A helical minibinder against a bacterial LysR family transcriptional regulator

A threonine on the face of a helix sits in the middle of this site on a bacterial LysR family transcriptional regulator, with leucines and a phenylalanine to one side and a proline and a histidine to the other. A 90-residue minibinder was varied against it. All structures were computed, and every change in affinity reflects a model's assessment of the predicted interface, with nothing measured.

Target sequence: MDVDLTRLRYFVAVAEELHFARAAERLRISPSPLSRQIKLLESQFGAELFERNYHEVRLTALGRTLLPHARAMLEAVEAFRSAAAKATDERLEGTEGTVAAPARDAGRYR

Starting binder: MTDEELIEMLEGSVDFFASKIDGGEKIFKFALALLRSSLLLAYLKAKSEKLREKVRELIEFYKSVVEDGGGKKGYEELIKKAREVIKELR

Modelled complex:
């Protein structure tokens, strides 16, 4: 898969915090794996998403461009999950009326 | 998303495309496609009529450049136009 949803979440966290350690804390992972995953994403695009110096992290032109795209994709994934969950709940609710009390003896229904 | 965030995205897409206009074909095509995608996203998400109208203008200019076969001169004009529009939106 060319683009990983987990890497998109990591990118968004770093872009919003502009600080790798704070982003890692927010994501509940160590800073080193986070930095590695960002570098892998940058390699996939063939360009950097962040500029780093000793004192600050900034988005590159590509990073500024991709942030709204990444947010839109993650929002769409969540909308998809919500729709799927609603459809599943409606099916289970429809079958709850047919799943009566546990069977007695040989029967499964009362 | 705010209109300000969309304008920042557009500026980023224009700057990235400009930086790759003399790049290899693969990265150039990616940058051009990203510019197109960013224009469409901005159009769809724009909250103010001013932003939506200006983005539509840029989309039409983008299309005219591509339909004329592009060329470096055409893309340079697109970059100039986009930067002028972005400045007006700020």
């Amino acid at each position: 898969m060319d683009v990983d949803l987990t890497r998109l979440r990591y990118f968004v966290a770093v872009a919003e915090e502009l600080h790798f350690a704070r982003a890692a804390e927010r994501l509940r992972i160590s800073p080193s794996p986070l930095s590695r995953q960002i570098k892998l994403l940058e390699s996939q695009f063939g360009a950097e998403l962040f500029e780093r110096n000793y004192h600050e992290v900034r988005l590159t032109a590509l990073g500024r461009t991709l942030l709204p795209h990444a947010r839109a994709m993650l929002e769409a994934v969540e909308a998809f999950r919500s729709a799927a969950a609603k459809a599943t709940d409606e099916r289970l609710e429809g079958t709850e009326g047919t799943v009566a009390a546990p069977a007695r003896d040989a029967g499964r229904y009362r | 998303m705010t209109d300000e965030e969309l304008i920042e995205m557009l500026e980023g897409s224009v700057d990235f495309f400009a930086s790759k206009i003399d790049g290899g074909e693969k990265i150039f095509k990616f940058a051009l496609a990203l510019l197109r995608s960013s224009l469409l996203l901005a159009y769809l998400k724009a909250k103010s009529e001013k932003l939506r109208e200006k983005v539509r203008e840029l989309i039409e200019f983008y299309k005219s450049v591509v339909e004329d076969g592009g060329g470096k001169k055409g893309y340079e004009e697109l970059i100039k136009k986009a930067r002028e529009v972005i400045k007006e939106l700020r």

The threonine is target T65. The binder's first helix crossed it with M9, G12 and S13, while E5 and D15 formed salt bridges to target R71 and R64, and F16 lay against target A47, A61 and L62. The second helix contributed F30, L34, S38 and L41. Every substitution below was in the binder, and each variant was made from and compared with the current lead, initially the starting design.

1. G12P decreased predicted affinity. The backbone of G12 had hydrogen-bonded to target T65, and with proline the model could not place the binder reliably. Proline lacks an amide hydrogen and distorts helices, so it probably disturbed this close approach.

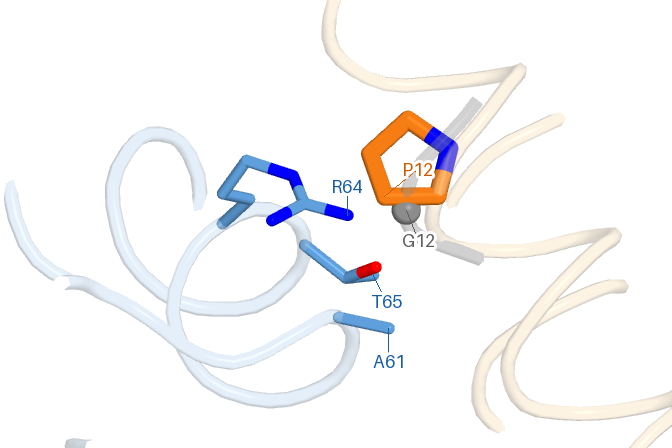
G12P near target A61, R64 and T65, with the old side chain gray, the new one orange and target residues blue. Dashes in these pictures mark polar contacts in a single prediction; the text follows the consensus of the predictions, so the two can differ.

2. With F30D, predicted affinity fell. The phenylalanine had rested against target F45 and L62, and the variant gave no dependable complex. A short, charged carboxylate is presumably a poor replacement for an aromatic ring on such a greasy patch.

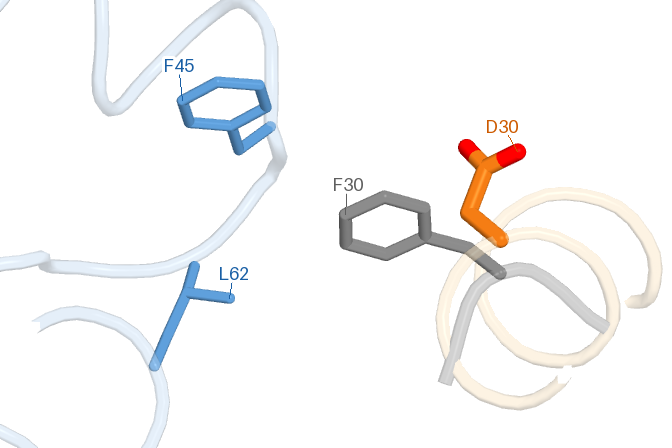
F30D beside target F45 and L62.

3. S38A lowered predicted affinity. The serine had hydrogen-bonded to target H69, and with alanine the binding mode became uncertain. Since only a hydroxyl was removed, that polar link appeared to matter.

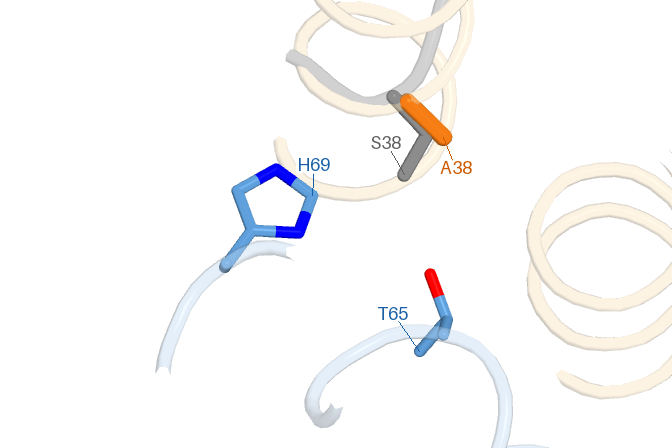
S38A with target T65 and H69.

4. E8K brought a decrease in predicted affinity. E8 had lain against target R64, whereas the lysine variant had no trustworthy placement. Putting a positive charge beside the arginine may have turned attraction into repulsion.

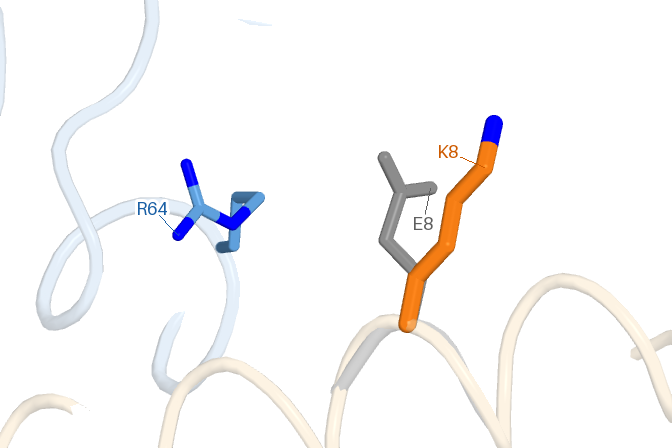
E8K next to target R64.

5. S38D left predicted affinity about the same. Aspartate kept the hydrogen bond to target H69 and added one to T65, but binder M9 lost touch with T65, and L41 with P68 and H69. The gain and losses may have cancelled, and the serine stayed.

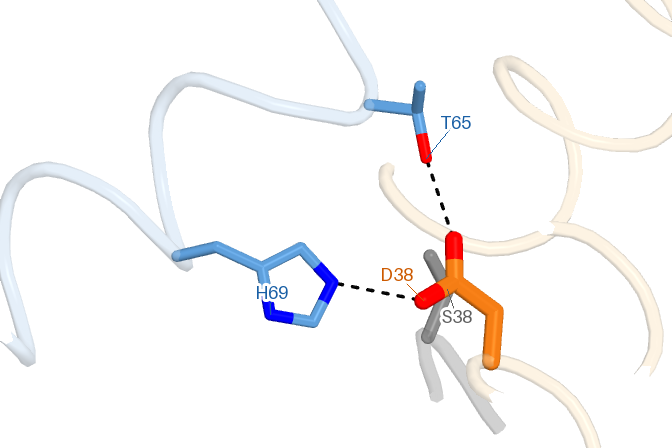
S38D alongside target T65 and H69.

6. Predicted affinity dropped with S13F. The serine had sat against target T65 and hydrogen-bonded to it through the backbone, and the variant could not be positioned with confidence. The ring was probably too bulky for so close a contact.

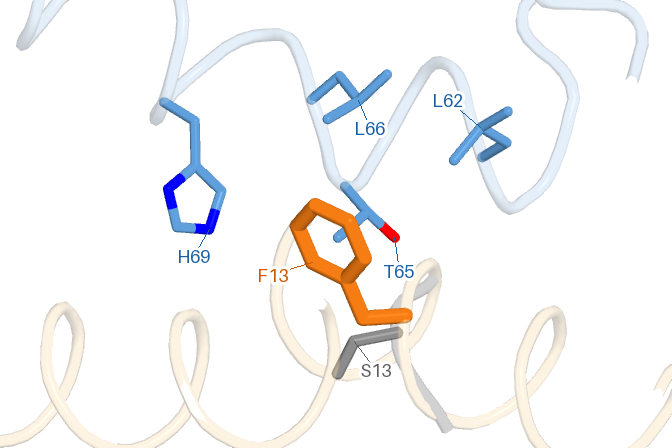
S13F, laid onto the earlier design's pose, with target L62, T65, L66 and H69.

7. M9I decreased predicted affinity. Methionine had spanned target T65 and P68, and no convincing complex emerged with isoleucine. Both are hydrophobic, which suggested that methionine's reach and flexibility counted.

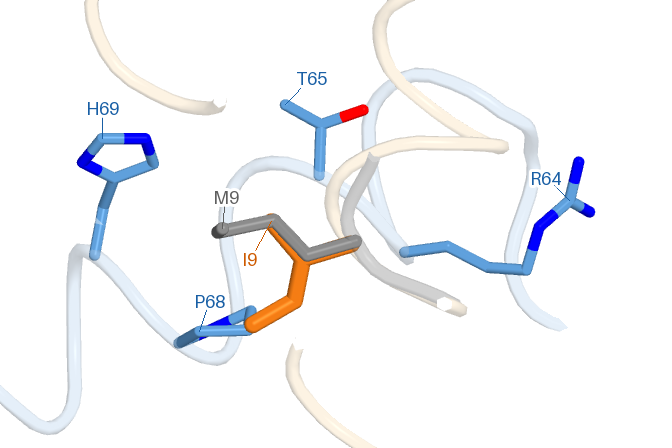
M9I, laid onto the earlier design's pose, with target R64, T65, P68 and H69.

8. E8D and I27V together made little difference to predicted affinity. The shorter aspartate only grazed target R64, valine gave up isoleucine's marginal contact with target F45, and binder F16 lost its contact with A61. Keeping the negative charge may explain why this fared differently from E8K, though the paired substitutions cloud the comparison. Neither was kept.

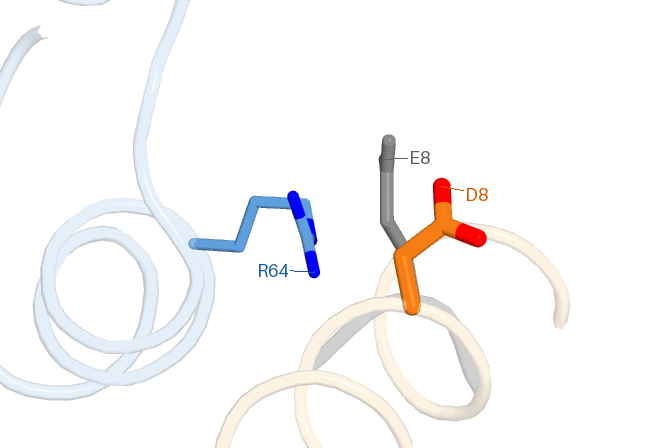
E8D next to target R64.

9. For M9A, predicted affinity went down. The methionine's contacts with target T65 and P68 gave way to an unresolved binding mode. A methyl group likely could not cover the same surface, again pointing to reach.

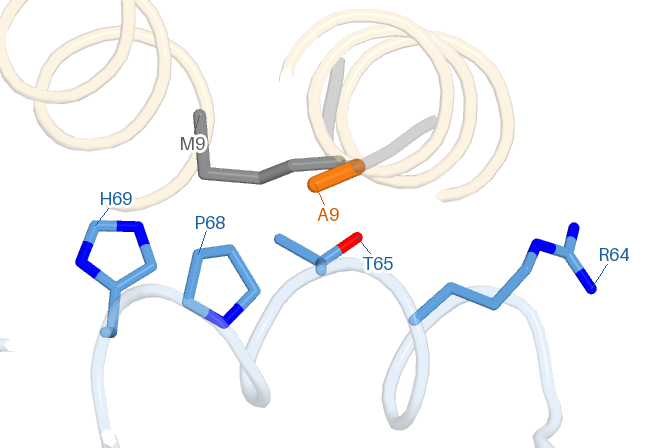
M9A near target R64, T65, P68 and H69.

10. L34V left predicted affinity essentially unchanged. Like leucine, valine nestled against target T65 and L66, and it also touched L62. The position seemed to accept either aliphatic side chain, and the current lead kept leucine.

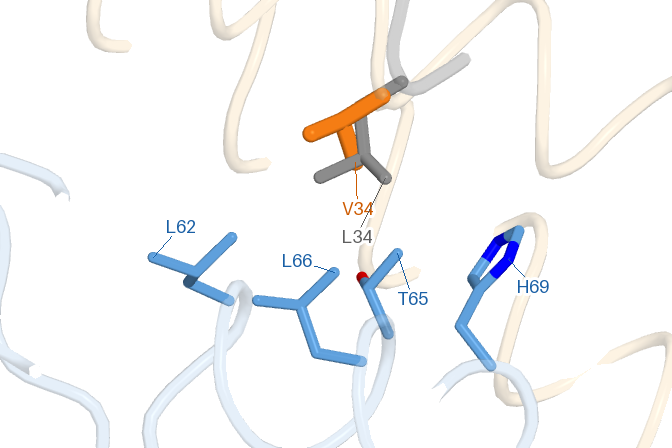
L34V with target L62, T65, L66 and H69.

11. S13A increased predicted affinity, and the variant became the current lead. Alanine preserved both the backbone hydrogen bond and the packing with target T65, so the contacts alone did not explain the gain. Alanine favors helices more than serine does, and it may also have spared the cost of burying a hydroxyl.

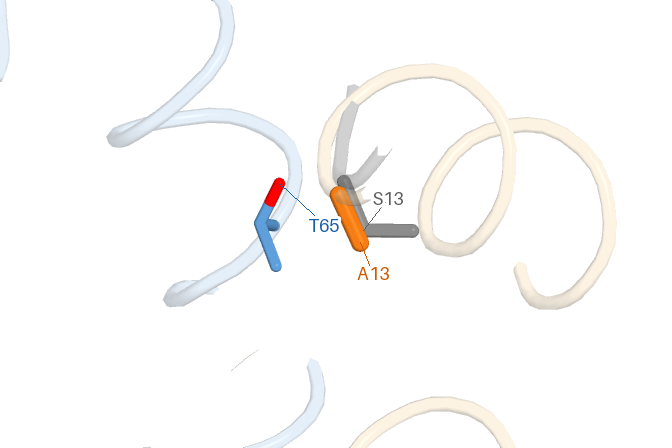
S13A beside target T65.

12. The pair D22G and I27Q raised predicted affinity, and both were carried forward. Position 22, in a binder loop, had no lasting contact with the target before or after. On the second helix, I27 had only brushed target F45 and G46, whereas glutamine hydrogen-bonded to the F45 backbone. That bond was a plausible contributor, but glycine could have eased the loop's turn, and neither substitution was tested alone.

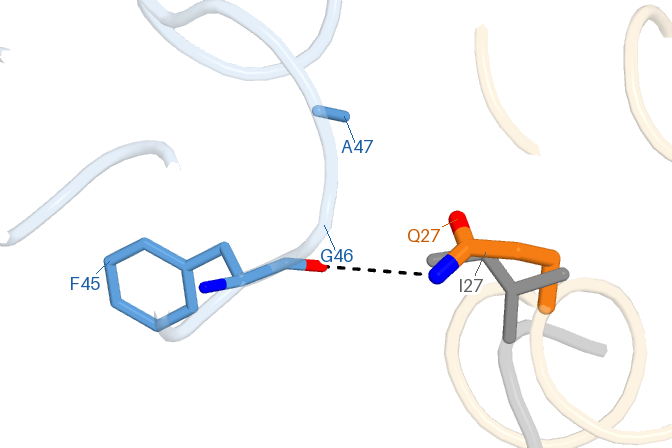
I27Q near target F45, G46 and A47.

13. M9T caused a large decrease in predicted affinity. Where methionine had bridged target T65 and P68, threonine left the complex poorly defined. It is short and branched as well as polar, so it probably could not supply the extended nonpolar contact.

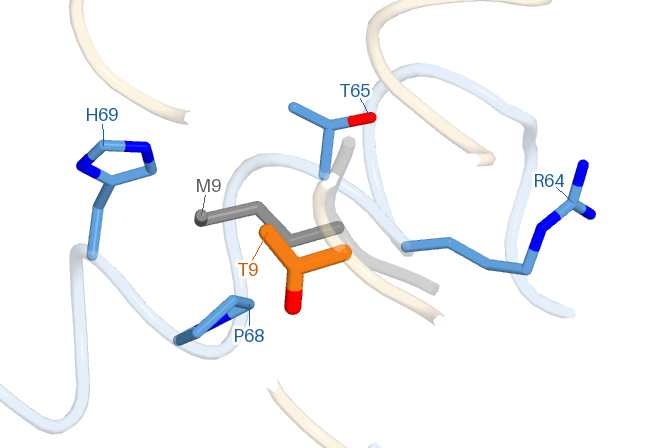
M9T with target R64, T65, P68 and H69.

14. Predicted affinity declined with A13L. Leucine retained alanine's backbone hydrogen bond and packing with target T65, so no lost contact accounted for the result. Crowding was a reasonable guess, in keeping with S13F.

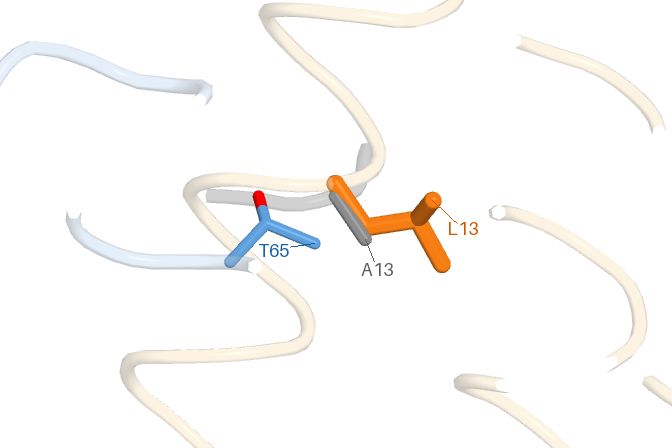
A13L beside target T65.

15. S37H had no appreciable effect on predicted affinity. Serine and histidine alike only skimmed target H69, which suggested that this second-helix position lay at the fringe of the interface. The substitution was not kept.

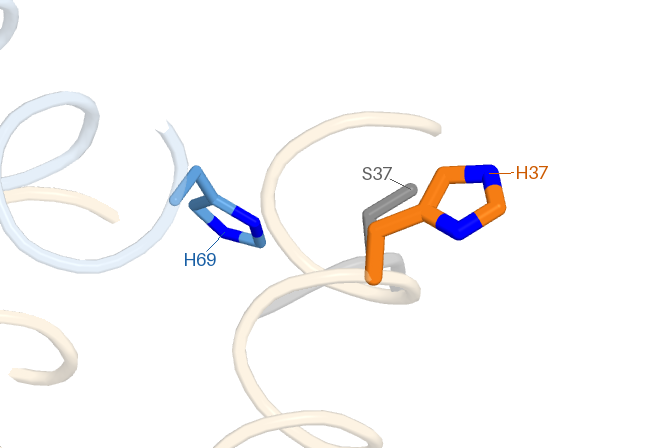
S37H near target H69.

16. K20Q produced an increase in predicted affinity and joined the current lead. Neither residue at this first-helix position made persistent contact with the target. Binder Q27, however, now lay against target G46 and hydrogen-bonded to its backbone. The effect was probably indirect, perhaps through a local change in charge or in how the helices settled.

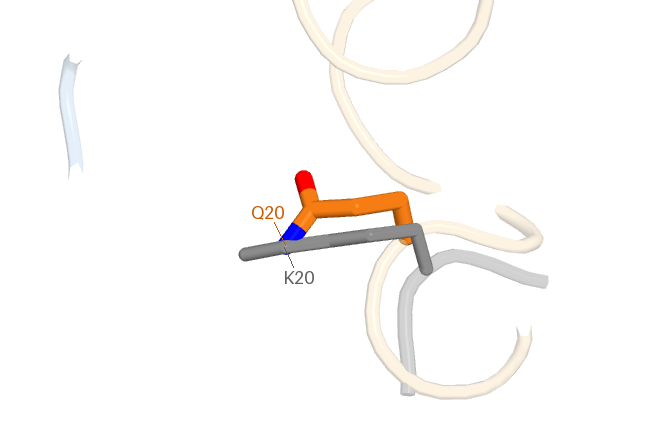
K20Q, with no target residue close enough to be drawn.

17. With A13Q, predicted affinity decreased sharply. Alanine had fitted against target T65 and bonded to it through the backbone, but the glutamine variant found no reliable placement. Like phenylalanine and leucine, glutamine was probably too large, and burying its polar amide may have added to the cost.

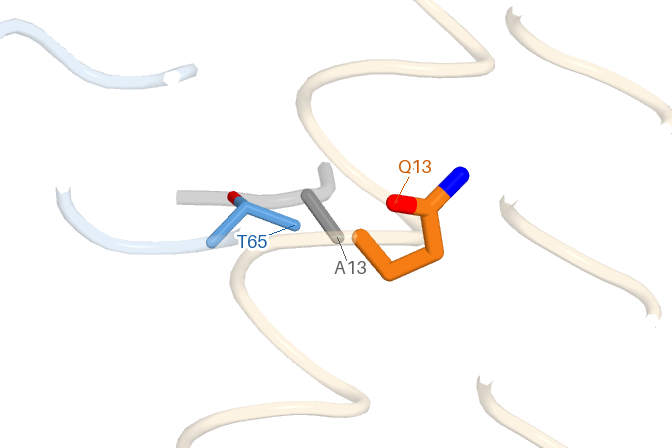
A13Q beside target T65.

18. L41M increased predicted affinity and was retained. Methionine met the same target residues as leucine, P68 and H69, while binder F16 regained contact with target A61. The flexible chain may have fitted the two rings better and let the binder settle, though the contacts did not establish this.

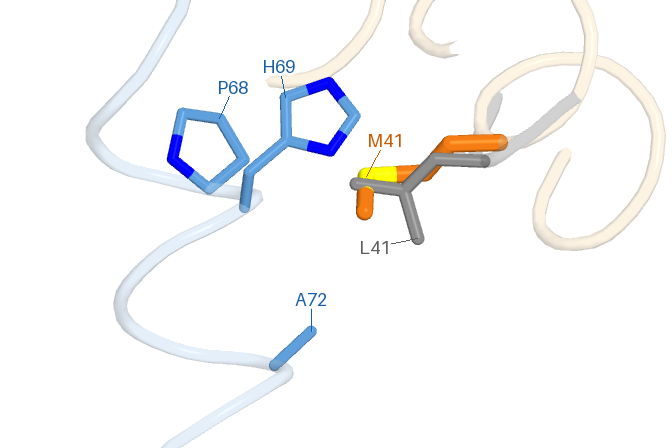
L41M with target P68, H69 and A72.

That variant was the best overall, carrying S13A, K20Q, D22G, I27Q and L41M. Its interface was modelled with confidence, and its predicted affinity was far above that of the starting design.

Final binder: MTDEELIEMLEGAVDFFASQIGGGEKQFKFALALLRSSLLMAYLKAKSEKLREKVRELIEFYKSVVEDGGGKKGYEELIKKAREVIKELR

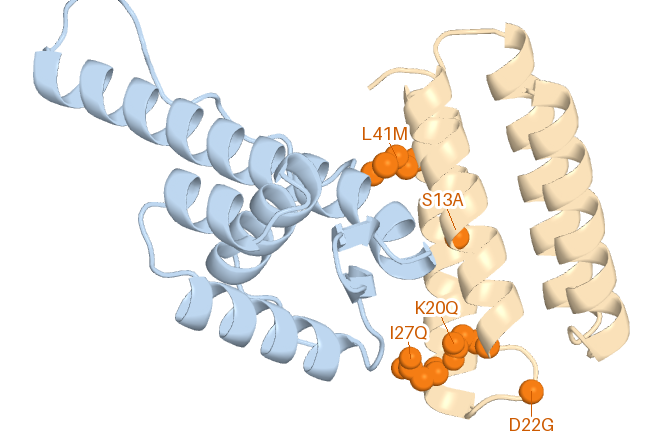
The final complex, with the target pale blue, the binder pale orange and the side chains that differ from the start as orange spheres.

The predictions favored a binder that lay close over target T65, with small residues at positions 12 and 13 hydrogen-bonding to it through the backbone. Alanine did best at 13, while larger side chains there and proline at 12 were disfavored. Position 9 needed methionine's long, flexible chain across target T65 and P68, with isoleucine, alanine and threonine all poorer. Methionine was also preferred to leucine at 41, against target P68 and H69.

Around that center, the modelled interface used aromatic F16 and F30 to cover target A47, A61, L62 and F45, and accepted leucine or valine at 34 against T65 and L66. At the polar edges, the predictions favored a hydrogen-bonding side chain at 38 for target H69. The best design also paired D15 with target R64 and used Q27 to engage the backbone of target F45 and G46, with glutamine preferred to lysine at 20. They argued against a carboxylate at 30 on the hydrophobic patch and a positive charge at 8 beside target R64.